The binder covers a patch of an IS110 family transposase from Hyphomicrobiales where the ends of helices meet loops and short stretches of strand. The target sequence may be just one domain of that protein, and the binder is a nanobody (VHH) of 116 residues. Nothing here has been made or tested, so every structure and every effect on binding is a prediction.

Target sequence: MPRTSPSRLARDLTPVHSHAAAVDIGATMHVAAVSPRCDPEPVRTFGTFTGDLQRLADWFEPCRVATVALEATGVSWIPLYEVLTQRGFAVS

Starting design: QVQLVESGGGLVQPRGSLRLSCAASGFTSSILLMSWYRQAPGKEREMVSTIRLTGRYTNYSDSVKGRFTISRDNAKNTVYLHMNSLKPEDTAVYYCNAVTRNSNPWGQGTQVTVSS

A model of the two together, with the target as the first chain:
Amino acid sequence: MPRTSPSRLARDLTPVHSHAAAVDIGATMHVAAVSPRCDPEPVRTFGTFTGDLQRLADWFEPCRVATVALEATGVSWIPLYEVLTQRGFAVS
Amino acid sequence: QVQLVESGGGLVQPRGSLRLSCAASGFTSSILLMSWYRQAPGKEREMVSTIRLTGRYTNYSDSVKGRFTISRDNAKNTVYLHMNSLKPEDTAVYYCNAVTRNSNPWGQGTQVTVSS
Repeated sequence: MPRTSPSRLARDLTPVHSHAAAVDIGATMHVAAVSPRCDPEPVRTFGTFTGDLQRLADWFEPCRVATVALEATGVSWIPLYEVLTQRGFAVS
Repeated sequence: QVQLVESGGGLVQPRGSLRLSCAASGFTSSILLMSWYRQAPGKEREMVSTIRLTGRYTNYSDSVKGRFTISRDNAKNTVYLHMNSLKPEDTAVYYCNAVTRNSNPWGQGTQVTVSS
């Protein structure tokens, strides 16, 4: 039997998940996602220069993001980690 | 667990000022951010302001920018909403909310009424 509708799955996200964001770290760009409850366009792509990383963090603030999961290989995550922790996000 | 108790609401004249308090108790070291929301009769609850407790970031809805200020006193585990230049449309029940690593508690609310 199929599971309940996708809207019910979205409602089953805990309030903690609603304040969680994720970033897929790339060498030339980052793909960041917030809860769909926070933004009707919940997935955005950002560049890797400092101004881009600040704009990414600026997007997370009105979404009330509290925790951020970074997915990366190598060391390309370090500048974003530094920006996010400096601004008070809990990064894992 | 974290418990939130609001206080400081009341009746105030237009263009007046008021300070709301949200006292947090329990496992307060788990709190990552705190917010004020409000709900006027017949309207949806809306975010007013948010403060991030580790990084000092603050955010405000457009309707309150320049008039309201959110602040915190970590020693008292208390967040304040300083409301200035109050308007009748600010009349609402104001709720405190926190996001912790594993929960999203709400306070019971405090009434603010702005009338001449």

Numbering runs sequentially along each chain and follows no antibody scheme. Edits are always in the binder, and each design is built on the best design so far and compared with it.

The first design is S35Y/T54I/N59I. In the starting binder, S35 in CDR1 hydrogen-bonds to target R64, T54 in CDR2 hydrogen-bonds to the backbone of target G88, and N59, also in CDR2, only grazes target E61 and P62. This variant is predicted to bind the target worse. It finds no reliable pose, so there are no new contacts to read. Trading small polar side chains for bulkier, greasier ones may cost hydrogen bonds, but no single edit can be blamed. The starting design stays.

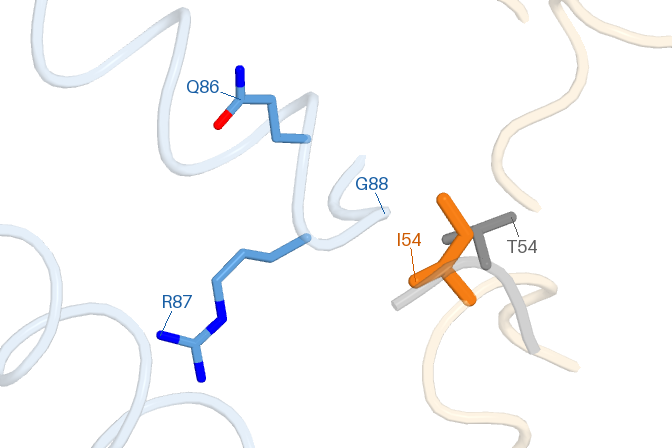
T54I near target Q86, R87 and G88, with the old side chain in gray, the new one in orange and target residues in blue. Throughout, dashed lines are the polar contacts of just the one model drawn; the text goes by what most predictions agree on, which may be fewer bonds.

Consider R52W, in CDR2. Binder R52 forms a salt bridge with target E61, hydrogen-bonds to the backbone of target V65 and lies against target G88 and F89. Relative to the starting design, the predicted affinity is lowered, and the variant has no well-defined placement. Tryptophan offers a broad surface, but it lacks the charge and flexible reach that probably let arginine serve all these partners at once. R52 is kept.

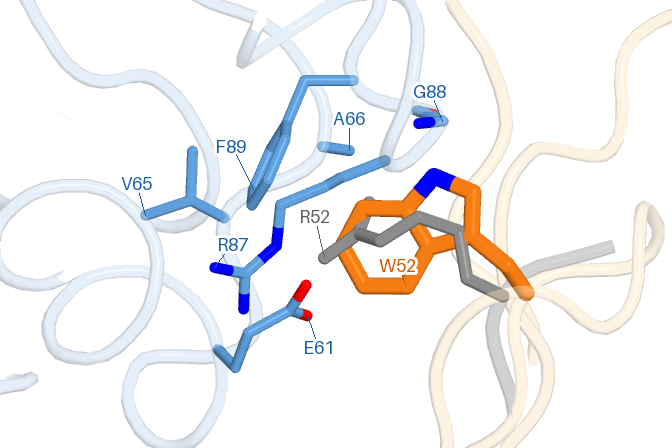
R52W overlaid on the earlier pose, with target E61, V65, G88 and F89.

L32Y/L33I/S35Y reworks CDR1. Binder L32 rests on target A66 and A90, L33 on target R64 and A66, and S35 has its hydrogen bond to target R64. Following these edits, predicted binding is enhanced. The pose shifts: Y32 covers target T67 as well as A66 and A90, I33 touches only A66, and Y35 lies against R64. Elsewhere, binder Y57 now meets target R87, and binder N104 packs against target H19. Aromatic rings plausibly suit both the small target side chains and the long arginine, though the credit belongs to the set. All three edits are carried forward.

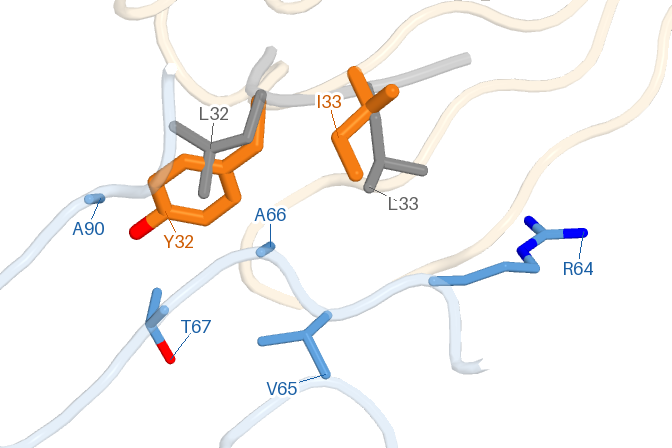
L32Y and L33I beside target R64, A66, T67 and A90.

Next is Y35L, at the CDR1 tyrosine lying against target R64. The variant is expected to bind worse than the best design so far. Leucine still touches R64, so the list of partners does not explain the drop. A possible reason is that an aromatic face suits the flat, charged end of arginine better than an aliphatic branch does. Y35 stays.

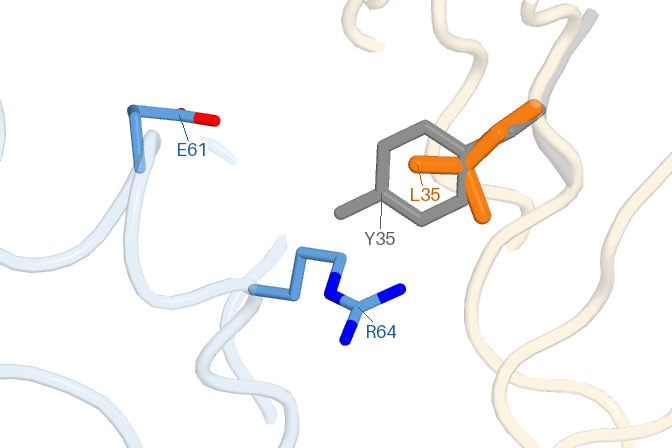
Y35L with target E61 and R64.

Take I33V, which shortens the CDR1 side chain resting on target A66. Against the best design so far, the computed affinity is sharply lowered, and no dependable pose emerges. That is a large effect for the removal of one carbon. Alanine offers little surface, so the binder may need the longer side chain to reach it, or to brace CDR1 itself. I33 is retained.

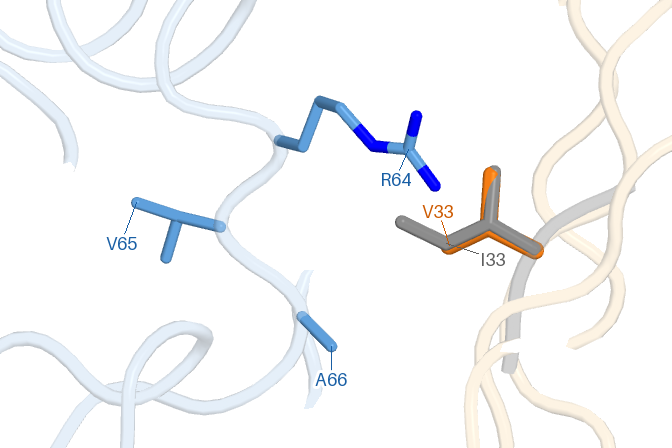
I33V overlaid on the earlier pose, with target R64, V65 and A66.

Y32N changes the neighboring CDR1 residue, whose ring spreads over target A66, T67 and A90. With this edit, modelled binding is greatly reduced, and the binder's position becomes uncertain. Both leucine and tyrosine have made contact here, which suggests that the patch needs a sizeable nonpolar surface that a short amide cannot supply. Y32 remains.

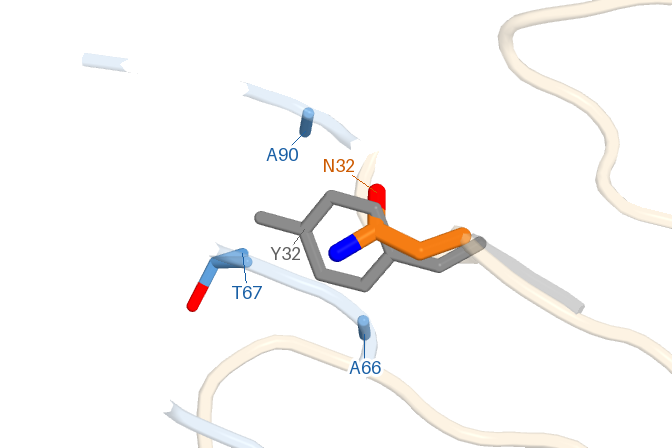
Y32N beside target A66, T67 and A90.

T54N replaces the CDR2 threonine that hydrogen-bonds to the backbone of target G88. The variant is predicted to bind far worse, with no trustworthy pose. Asparagine can also form hydrogen bonds, so polarity alone seems insufficient. Threonine's branched shape or its methyl group may matter to the fit. The edit is dropped.

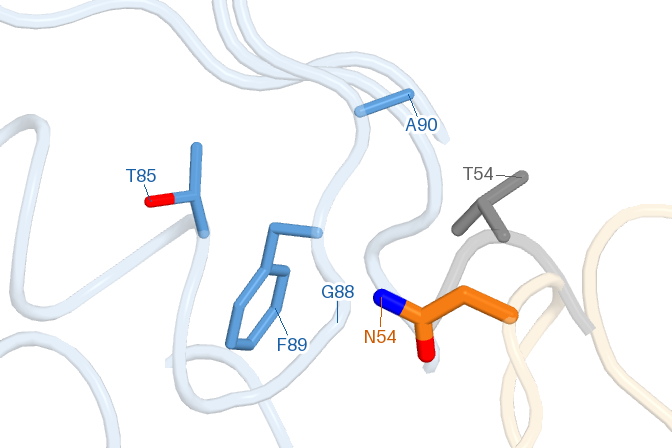
T54N overlaid on the earlier pose, with target T85, G88, F89 and A90.

Now consider T54I/N104E. Binder T54 has its hydrogen bond to the target G88 backbone, while N104 in CDR3 both hydrogen-bonds to and leans on target H19. Relative to the best design so far, the predicted affinity is raised. I54 gives up the hydrogen bond and rests on target A90. E104 keeps both kinds of contact with H19 and adds a salt bridge to target R64. An acid complements that arginine, and isoleucine preserves threonine's branching, so either edit could be responsible. Both are carried forward.

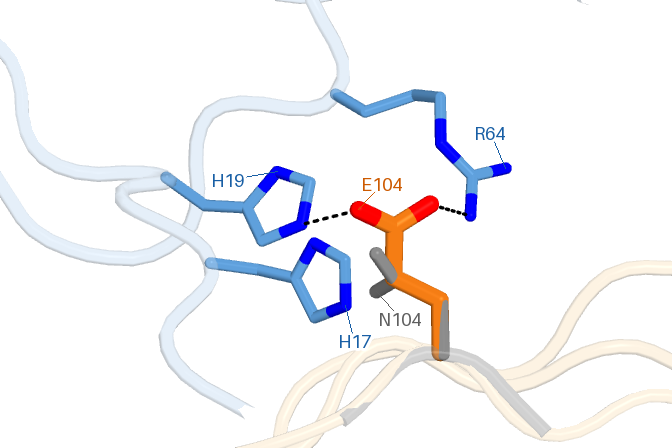
N104E with target H17, H19 and R64, the old binder overlaid on the new pose.

Y35R/Y57W/S103G touches every CDR. Binder Y35 in CDR1 lies against target R64, Y57 in CDR2 lies against target R87, and S103 in CDR3 has no lasting contact. After these edits, computed binding is much reduced, and the complex has no convincing arrangement. Placing an arginine beside target R64 could cause repulsion, but the larger ring or a looser CDR3 could also contribute. None of the edits is kept.

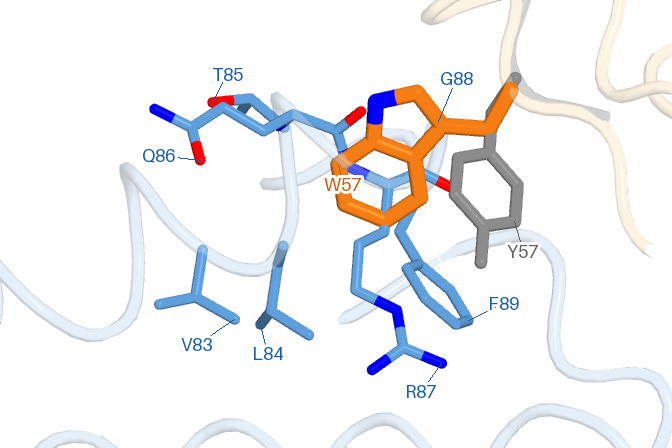
Y57W overlaid on the earlier pose, near target T85, Q86, R87 and G88.

N59I changes a CDR2 residue that currently makes no consistent contact with the target. The variant is predicted to bind better. I59 settles against target E61, and binder I54 adds contact with target G88. Glutamate has a nonpolar stem, which isoleucine may cover while leaving the charged tip to binder R52. The edit is carried forward. The best design so far now holds every edit of the first design, which fared worse, so their value appears to depend on the surrounding residues.

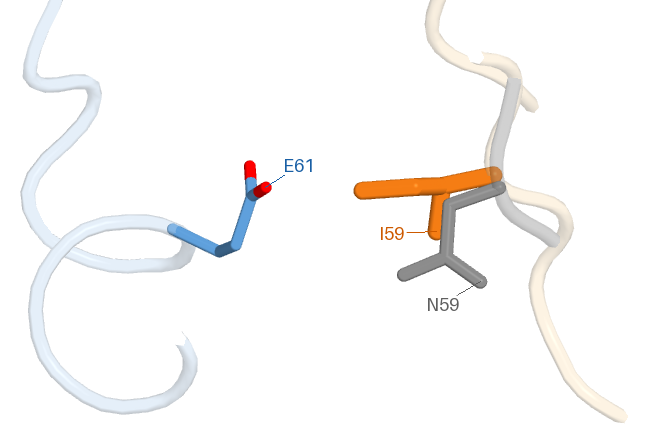
N59I beside target E61.

A98W/V99Y enlarges adjacent residues in CDR3. Binder A98 only brushes target R64, and V99 sits against target H19 and R64. Compared with the best design so far, the expected affinity is sharply lowered. Y99 keeps both partners and adds a hydrogen bond to the H19 backbone, but W98 finds no stable contact, and binder Y32 loses target A90. The extra bulk may disturb the seating of CDR1, though the two edits cannot be separated. Both are dropped.

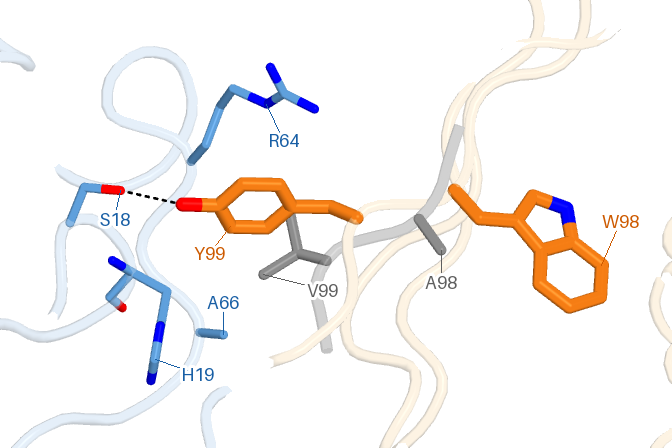
V99Y and A98W with target S18, H19, R64 and A66.

N97W alters the CDR3 asparagine that hydrogen-bonds to target R64. Following this edit, predicted binding is reduced. The pose moves, W97 lies against target P2 and R64, and the salt bridge from binder E104 to R64 disappears. The new packing apparently does not repay the loss of polar partners for the arginine. N97 stays.

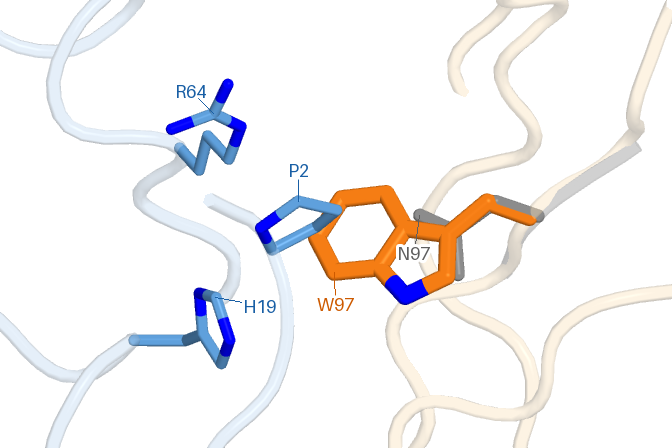
N97W with target P2, H19 and R64, the old binder overlaid on the new pose.

G55N adds a side chain at a CDR2 position with no regular target contact. The variant is expected to bind better. N55 hydrogen-bonds to the backbone of target T85 and Q86, while binder I54 lets go of target A90. T85 and Q86 lie near the end of a helix, where backbone carbonyls often lack partners, so asparagine may act as a cap. It also tolerates many of the turn shapes that glycine adopts. The edit is carried forward.

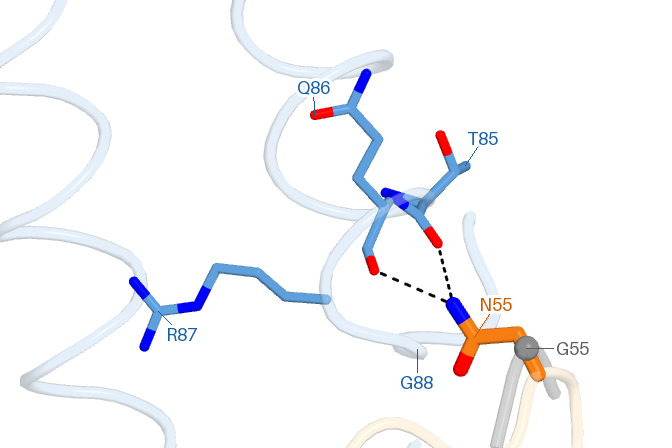
G55N beside target T85, Q86, R87 and G88.

Consider R52M. This CDR2 arginine still pairs with target E61, hydrogen-bonds to the target V65 backbone and rests on target G88 and F89. Relative to the best design so far, the modelled affinity is greatly lowered, and no clear pose is found. Methionine is long and flexible but uncharged. Taken with the tryptophan result, this suggests that the charged, hydrogen-bonding tip matters and nonpolar bulk cannot replace it. R52 is retained.

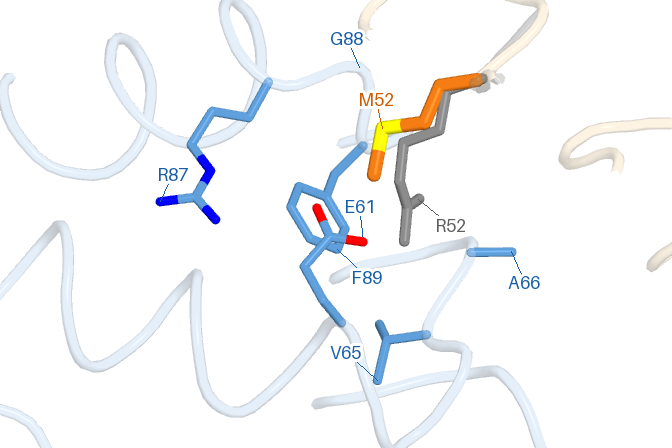
R52M overlaid on the earlier pose, with target E61, V65, G88 and F89.

Y35S/I54R/N55G restores two starting residues and introduces an arginine. Binder Y35 in CDR1 lies against target R64. In CDR2, I54 touches target G88, and N55 bonds to the backbone of target T85 and Q86. With these edits, predicted binding is much reduced. S35 regains its hydrogen bond to R64, and binder I33 also reaches that arginine. R54 rests on target G88 and A90, while G55 makes no sustained contact. Losing the ring and the helix contacts probably outweighs these gains, although R54 may share the blame. The set is dropped.

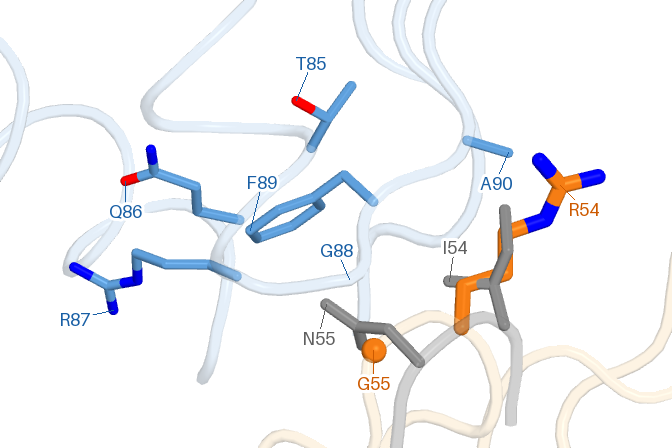
I54R and N55G with target T85, Q86, G88 and A90.

Y57H swaps the CDR2 ring that lies against target R87. The variant is predicted to bind about equally well. H57 keeps that contact, and binder I54 regains target A90, while binder E104 loses its hydrogen bond and packing with target H19. A smaller ring seems adequate here, or else the distant changes offset each other. With no clear gain, Y57 stays.

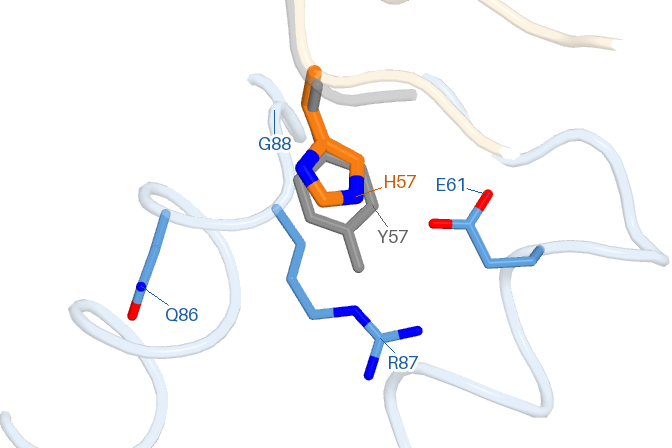
Y57H with target E61, Q86, R87 and G88.

The best design overall is L32Y/L33I/S35Y/T54I/G55N/N59I/N104E. It is predicted to bind far better than the starting design, and its interface is modelled with confidence.

Final design: QVQLVESGGGLVQPRGSLRLSCAASGFTSSIYIMYWYRQAPGKEREMVSTIRLINRYTIYSDSVKGRFTISRDNAKNTVYLHMNSLKPEDTAVYYCNAVTRNSEPWGQGTQVTVSS

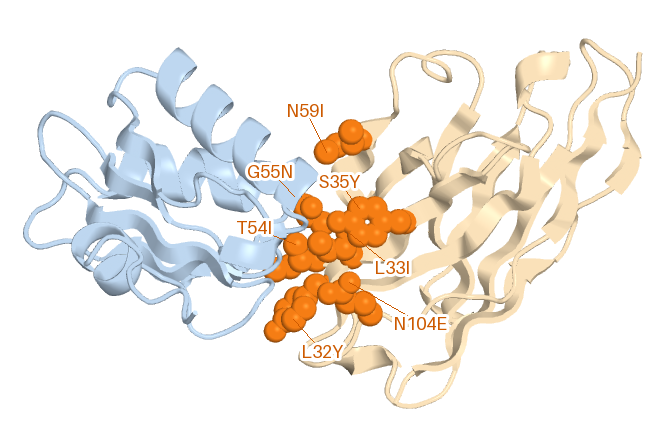
The whole final complex, with the target in pale blue, the binder in pale orange and the side chains that differ from the start as orange spheres.

The predictions favor a binder that surrounds target R64 with an aromatic ring at binder position 35, hydrogen bonds from framework Y37 and CDR3 N97, and a salt bridge from E104. Binder V99 and E104 also cover target H19. The small target residues A66, T67 and A90 suit a broad ring at binder position 32, with isoleucine at 33 reaching A66. In CDR2, the favored residues are arginine at 52 for target E61 and the V65 backbone, a branched side chain at 54 beside target G88, asparagine at 55 for the helix end, and isoleucine at 59 against target E61. Either tyrosine or histidine at 57 serves target R87.

The same predictions argue against replacing binder R52 with a nonpolar residue, shrinking the side chains at 32, 33 or 35, putting asparagine at 54, or crowding positions 97 to 99 with large rings. The support for I54 and E104 comes from a joint edit, so their separate contributions remain uncertain.